User: The target is an N-acetyltransferase from Alteromonadales.

Target sequence: MSEFEWQLLADRPETIPQVALWYFREWCEESGRYRLEEVQQNVAKSVERTQAPLILLGFQDSELACAGEFKLTEMDMYPDYEHWIGGIYVDPQHRGLGLGRQLVERLMAIAKRAGVKQLYLQTERLDGGLYSPLGFKPIHQVNNKGVDVRVMVANLER

Starting binder: QNFFPTFLSIAFFFLREKAASPGGLSEDAQRFFEDLYDYMKARRGQMSPEDRRRFDAVEAEWERLQ

Here is the predicted structure of the unmutated complex.
């Protein structure tokens, strides 16, 4: 049957261009604010193994299928919030298999092992999407650079 | 596919971070770049003359910053 494997960006540097292309096309290309090379440099920062910043990768049959970020900062308007999940992306060919949920679950476990007590995220899914069942609670609804988002927090002490 | 342009982009970032402060890279970041550097060094003979010059410049700067 098929095989699935989790790895860190730090262990698979050859994936950096593809992750950067995903993030560029999903969140940066329309605005024109960043060039692909700049996105790539930002992705390349996420090479920690046990603490932020890092990127968790999922591979299906040796093909890169998804990526998710554990970051120190995410939103300029909340500079005092440290430790975020970001950049949750699942390749369209691998969607519908619960990989987004699994990414978040694993990033939460990594953050907990790193001693993180409060883990944040932002989502355009104002109802909390897949994050509410995982223990994220809403704390803000704000307009971030023209887009309404829900800011959520998970308490990892429990 | 030629990984060298990606390597240069990464190397430029790590050199700047290393130069910015004493002990400027985390242990994980230092190890990551050294592993990547060793990977590229093993393939130096496959680089174009231009790419070899750029690789050697990265090597020289990294050594100087140690």

Reply: Every structure and every effect on binding discussed here is a computed prediction, not a measurement.

User: Round 1 is F3L+D28N. In the starting binder, Phe3 on helix 1 rests on target Pro13, while Asp28 on helix 2 lies against target Glu48 and Arg49 and hydrogen-bonds to the latter's backbone. How does the variant stack up against the parent sequence?

Reply: Far behind it in predicted binding. It has no reliable bound pose, and with two replacements at once, this round cannot apportion the loss.

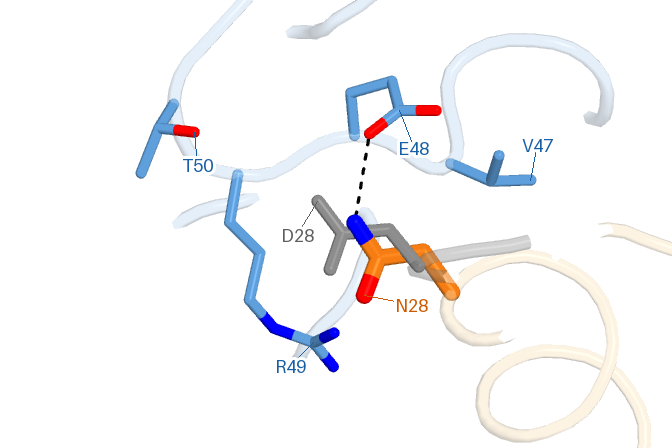
D28N, with the old side chain in gray, the new one in orange, and target Val47, Glu48, Arg49 and Thr50 in blue. Dashes in these pictures mark polar contacts in a single prediction; only those that persist from model to model count as bonds in the text.

User: Round 2 is F32A. Binder Phe32, on helix 2, touches target Ala10, Pro13 and Val47. What is the net effect on binding?

Reply: A large predicted loss. The binder's placement becomes uncertain, which suggests that this particular parent sequence relies on the ring's nonpolar contacts to hold its position.

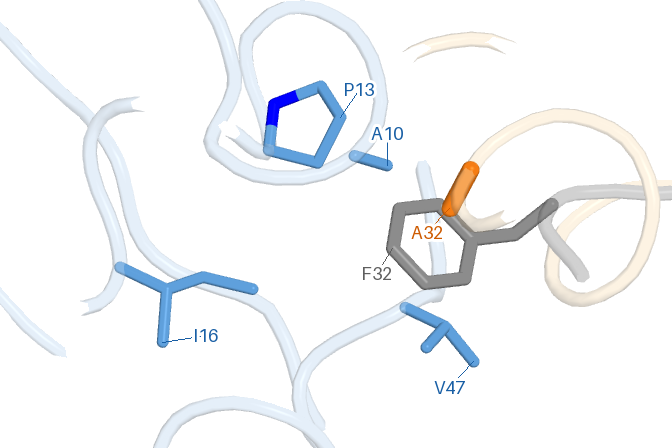
F32A among target Ala10, Pro13, Ile16 and Val47.

User: Round 3 is D28N alone, removing the binder's negative charge beside target Glu48 and Arg49. Will the target be bound less tightly?

Reply: Yes, much less tightly, by prediction. Removing a like charge near target Glu48 looks helpful on paper, but no dependable pose emerges, so there are no contacts to explain the result.

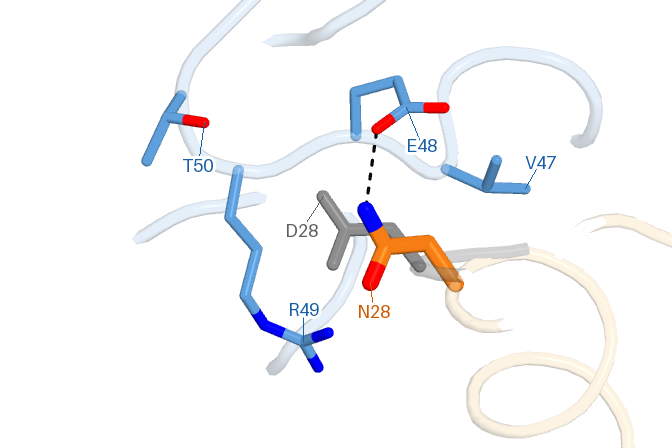
D28N beside target Val47, Glu48, Arg49 and Thr50.

User: Round 4 is A29F. Binder Ala29, on helix 2, only grazes target Val47 and Glu48. Is this an improvement?

Reply: No, a large computed regression, with no well-defined complex. The ring may be too bulky for a position so close to the target's loop.

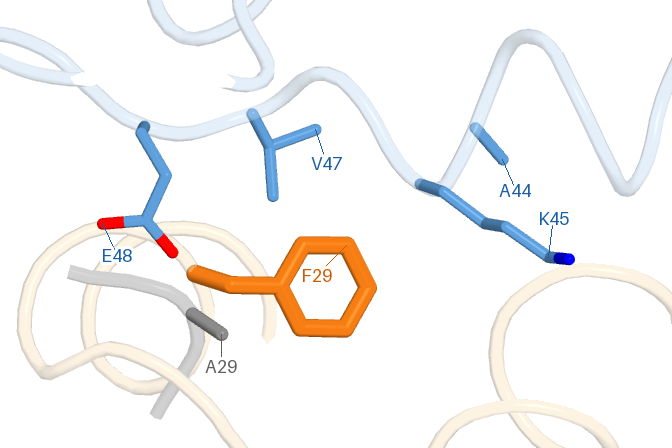
A29F laid onto the parent's pose, near target Ala44, Lys45, Val47 and Glu48.

User: Round 5 is S26R. Ser26, in the loop between the binder's helices, hydrogen-bonds to target Glu48. How does arginine compare?

Reply: It is predicted to fall far behind, and its pose is unresolved. Arginine could in principle pair with glutamate, but its long side chain may fit poorly where serine makes a short-range bond.

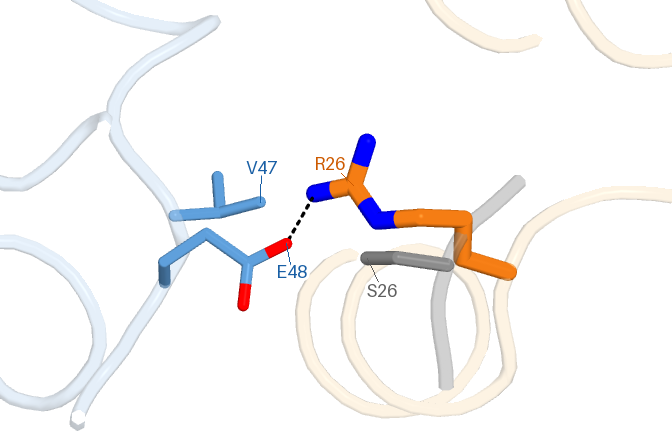
S26R next to target Val47 and Glu48.

User: Round 6 is A29I, again at the binder alanine that brushes target Val47 and Glu48. What is the net effect?

Reply: A large loss in modelled binding, without a trustworthy pose. Isoleucine and phenylalanine fare alike, so this position probably has room only for a small residue.

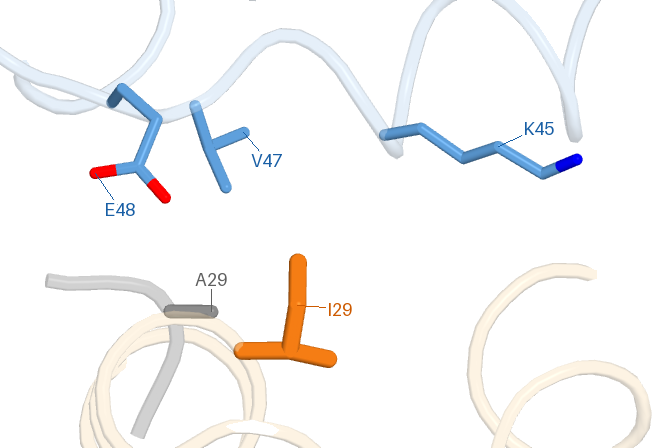
A29I near target Lys45, Val47 and Glu48.

User: Round 7 is F32D, putting an acid where the binder's ring meets target Ala10, Pro13 and Val47. Does the grip loosen?

Reply: Yes, it is expected to loosen greatly, and no clear binding arrangement remains. Besides giving up the ring's contacts, the replacement probably pays for bringing a charge against a nonpolar patch.

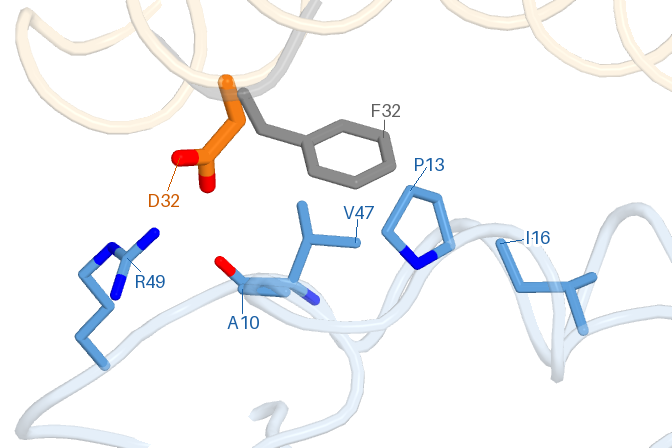
F32D laid onto the parent's pose, with target Ala10, Pro13, Ile16, Val47 and Arg49.

User: Round 8 is F3Y, adding a hydroxyl to the binder ring that sits on target Pro13. Does binding improve?

Reply: No, the prediction is a severe regression, with the binder's placement uncertain. The hydroxyl might be awkward to bury, but the contacts do not explain so large an effect.

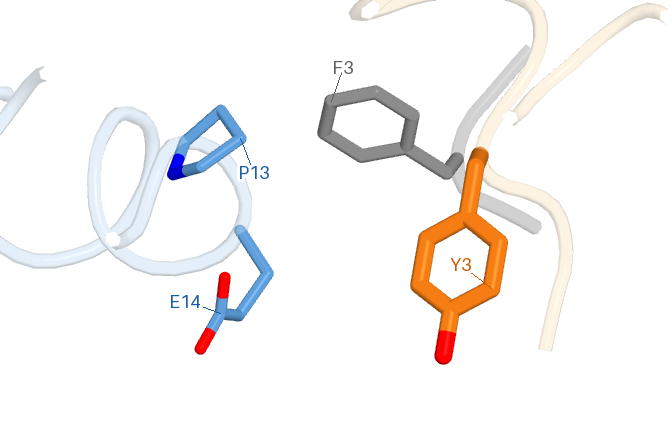
F3Y laid onto the parent's pose, beside target Pro13 and Glu14.

User: Round 9 is F3G+F13D. On the binder's first helix, Phe3 touches target Pro13 and Phe13 lies against target Lys45. Where does this variant stand?

Reply: Far behind the parent sequence in computed binding, with no settled pose. Two aromatic side chains go, and glycine can destabilize a helix, but the effects cannot be separated.

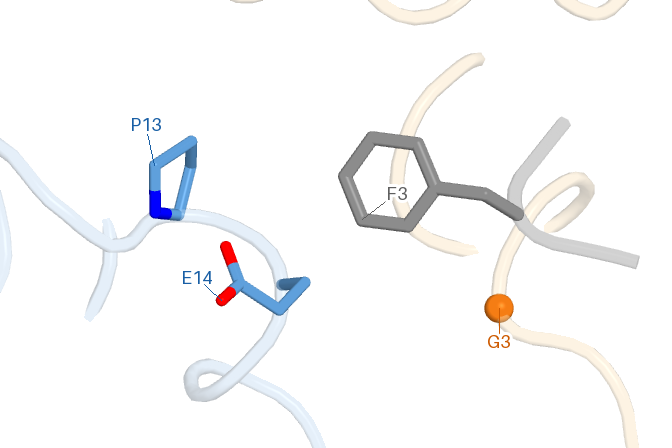
F3G beside target Pro13 and Glu14.

User: Round 10 is F13Q, changing only the binder ring that leans on target Lys45. What does that do overall?

Reply: It brings a large predicted loss and leaves no reliable complex. A flat ring probably covers the hydrocarbon stretch of the lysine better than polar glutamine can.

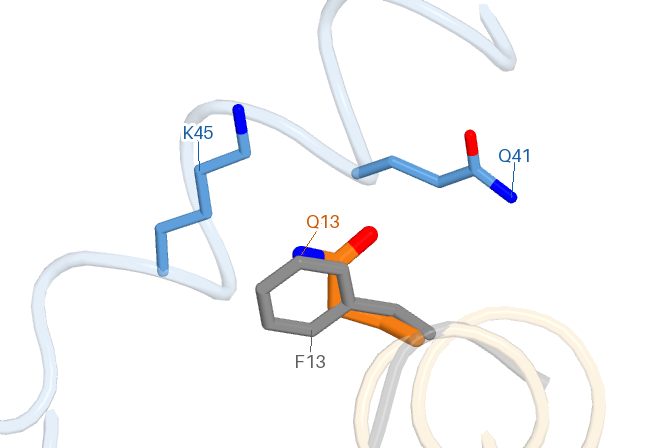
F13Q laid onto the parent's pose, near target Gln41 and Lys45.

User: Round 11 is F3V+D28L. Binder Phe3 contacts target Pro13, and binder Asp28 sits by target Glu48 and bonds to the backbone of target Arg49. Is the target held less tightly?

Reply: Yes, far less tightly in the prediction, and the pose is doubtful. Leucine's side chain cannot hydrogen-bond and valine has less reach than phenylalanine; either could contribute.

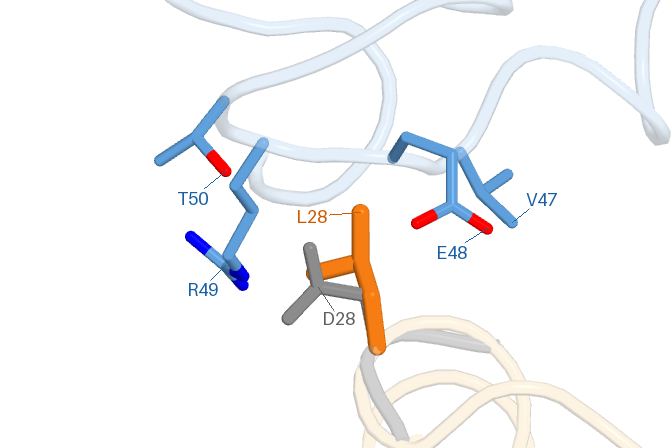
D28L laid onto the parent's pose, with target Val47, Glu48, Arg49 and Thr50.

User: Round 12 is I10L. Binder Ile10, on helix 1, makes only glancing contact with target Ile16 and Ala44. Is leucine an improvement?

Reply: No, a large modelled regression, with no convincing placement. Such light contacts do not account for it, although isoleucine's branching may matter to the fit. The starting binder remains the parent sequence.

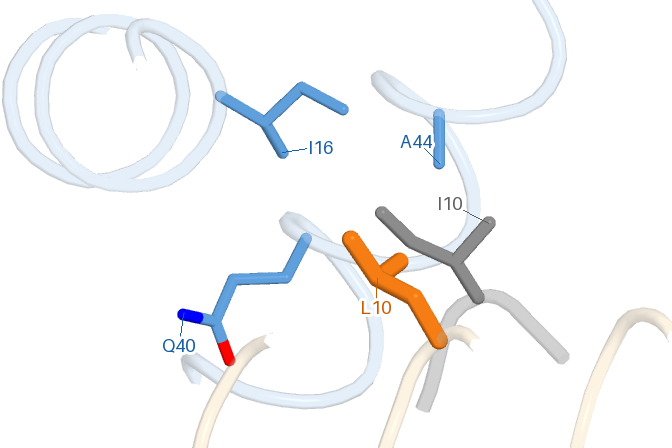
I10L near target Ile16, Gln40 and Ala44.

User: Round 13 is D28N+D35R. Binder Asp28 lies against target Glu48 and Arg49, while Asp35, further along the binder's second helix, has no steady contact with the target. How does this pair stack up?

Reply: Far ahead in predicted binding, and it becomes the parent sequence. Binder Arg35 forms a salt bridge with target Asp11 and rests on target Pro13, though it also nears the like charge of target Arg49. Binder Asn28 touches target Val47 and hydrogen-bonds to target Glu48.

Other contacts shift too. Binder Phe7 gains target Glu14 and Pro17, and binder Phe14 gains target Ala44, while binder Phe3 leaves target Pro13 and binder Ser26 loses its hydrogen bond. Since D28N alone loses heavily, the gain needs Arg35, by itself or together with Asn28. The salt bridge plausibly anchors helix 2, letting the amide pair with a glutamate that aspartate would repel.

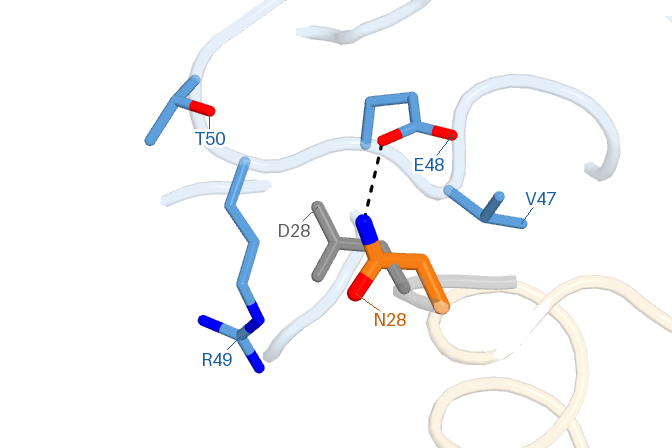
D28N with target Val47, Glu48, Arg49 and Thr50.

User: Round 14 is F7M. Binder Phe7, on helix 1, now presses against target Glu14 and Pro17. What is the net effect?

Reply: A predicted gain, so the replacement is carried forward. Met7 keeps the contact with target Glu14 but not target Pro17. Meanwhile binder Phe3 reaches target Gln18, and binder Thr6 hydrogen-bonds to target Gln40. The slimmer, flexible side chain may let helix 1 settle more comfortably.

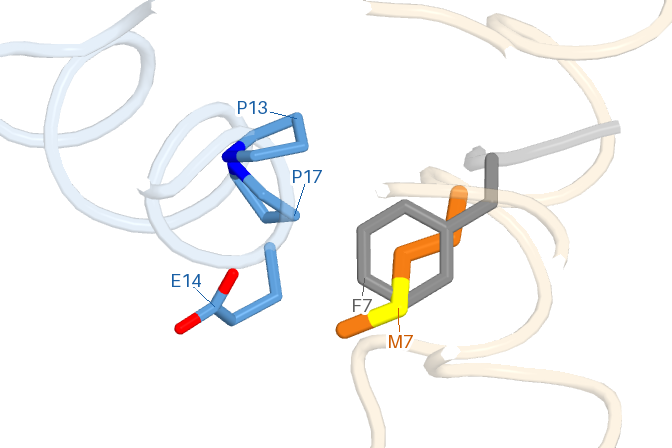
F7M beside target Pro13, Glu14 and Pro17.

User: Round 15 is Q1K+L36V. Gln1, at the binder's tip, skims target Leu21, and binder Leu36, on helix 2, sits on target Pro13. Will binding be weaker?

Reply: Yes, it is computed to be much weaker, and the parent sequence stays. Lys1 finds no steady partner, Val36 still touches target Pro13, and binder Phe3 loses target Gln18. Valine is shorter than leucine and less suited to a helix, which may matter, but the lysine could share the blame.

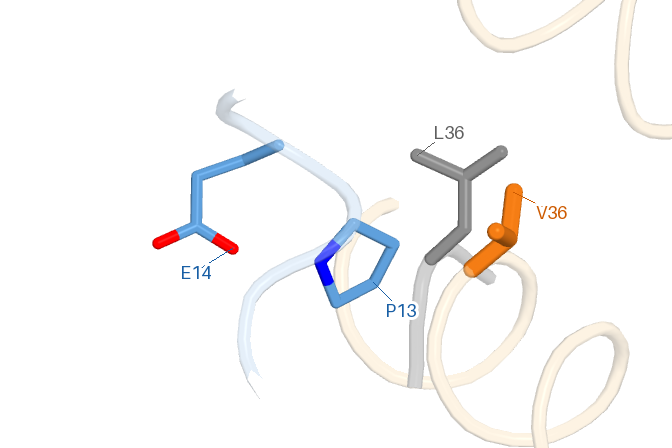
L36V next to target Pro13 and Glu14.

User: Round 16 is F14P+L36V. Binder Phe14, on helix 1, covers target Ala44 and Val47, and binder Leu36 meets target Pro13. Does this represent an improvement?

Reply: No, a large predicted regression. Pro14 makes no lasting contact, while Val36 stays on target Pro13. The binder's Phe3, Thr6 and Asn28 lose target Gln18, Gln40 and Val47, respectively. Binder Met7 picks up target Pro17, and binder Arg35 approaches the positive charge of target Arg49. Proline probably distorts helix 1, though its effect is not isolated from valine's.

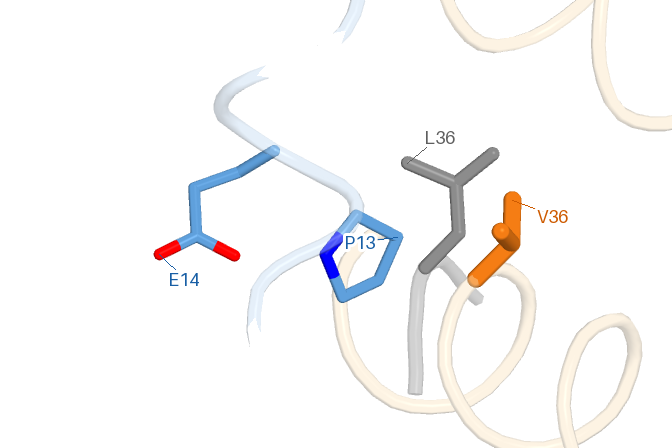
L36V with target Pro13 and Glu14.

User: Round 17 applies F32A to the current parent sequence, where binder Phe32 contacts target Leu9, Ala10, Pro13, Ile16, Ala44 and Val47. How does the variant compare?

Reply: It comes out ahead in modelled binding and becomes the parent sequence. Ala32 touches only target Val47, but binder Ile10 gains target Pro17, and binder Phe13 gains target Ala44 and Lys45. Binder Thr6 loses its hydrogen bond to target Gln40, and the binder's Phe14 and Asn28 come off target Val47.

The same replacement is a heavy predicted loss in round 2. One reading is that, with Arg35, Asn28 and Met7 present, the ring is no longer needed to position the binder, and removing its bulk lets helix 1 fit better.

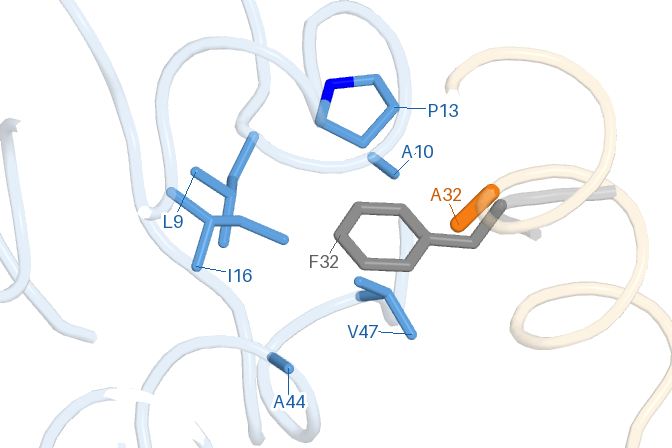
F32A among target Leu9, Ala10, Pro13, Ile16, Ala44 and Val47.

User: Round 18 is R16A+L36F. Binder Arg16, on helix 1, just reaches target Gln41, and binder Leu36 lies on target Pro13 and Glu14. What is the net effect?

Reply: A predicted loss, so neither replacement is kept. Ala16 has no stable contact, Phe36 touches the same target residues as leucine, and binder Ile10 gains target Gln40. These contacts do not explain the decline, which could come from the added bulk or the missing arginine.

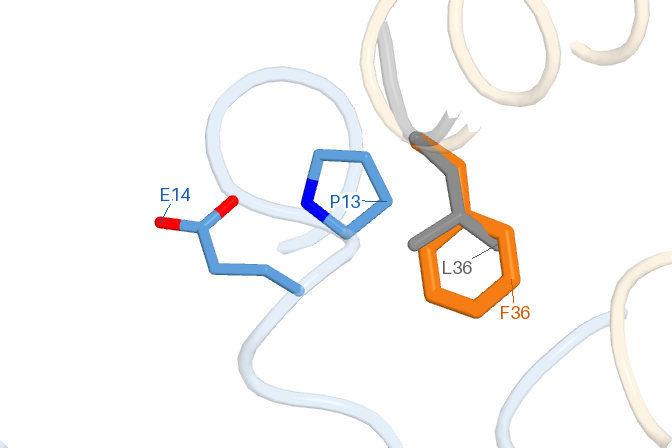
L36F beside target Pro13 and Glu14.

User: Which design ranks highest overall?

Reply: The one carrying F7M+D28N+F32A+D35R. It is predicted to bind far better than the starting binder, with a confidently modelled interface.

Its sequence: QNFFPTMLSIAFFFLREKAASPGGLSENAQRAFERLYDYMKARRGQMSPEDRRRFDAVEAEWERLQ

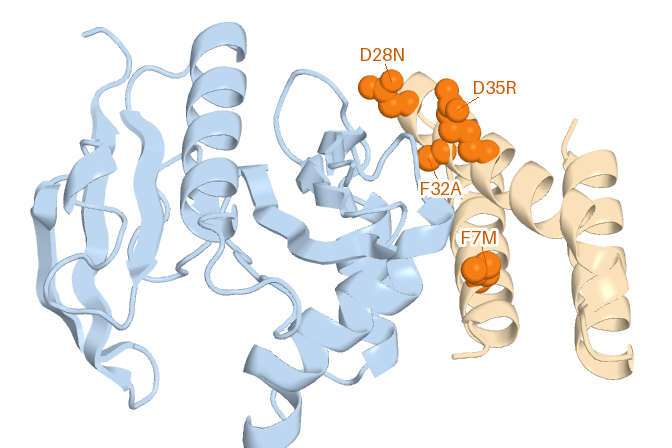
The whole final complex, with the target in pale blue, the binder in pale orange and the side chains that differ from the start as orange spheres.

User: What does this target want from a binder?

Reply: The predictions favor mostly nonpolar packing over the target's helices, with polar partners for its acidic loop residues. On binder helix 2, that means arginine at 35 for a salt bridge to target Asp11 and, in its company, asparagine at 28 to hydrogen-bond with target Glu48. Binder Leu36 covers target Pro13 and Glu14, and binder Tyr39 also meets that glutamate. Alanine at 32, against target Val47, is favored once the other three replacements are present, but not in the starting binder.

On binder helix 1, they favor flexible methionine at 7 against target Glu14 and isoleucine at 10 on target Ile16 and Pro17. Binder Phe3 lies over target Pro17, Gln18 and Leu21, and binder Thr6 meets target Pro17 and Gln40. The binder's aromatic Phe13 and Phe14 share target Ala44, with the former also reaching target Gln41 and Lys45.

In the starting binder, the predictions disfavor bulk at 29, arginine at 26, aspartate at 32, glutamine at 13, and even the conservative F3Y and I10L. Proline at 14 and valine or phenylalanine at 36 appear only in losing pairs, so the case against each is less certain. Above all, a replacement needs judging in the sequence that will carry it, because its predicted effect can reverse as the rest of the interface changes.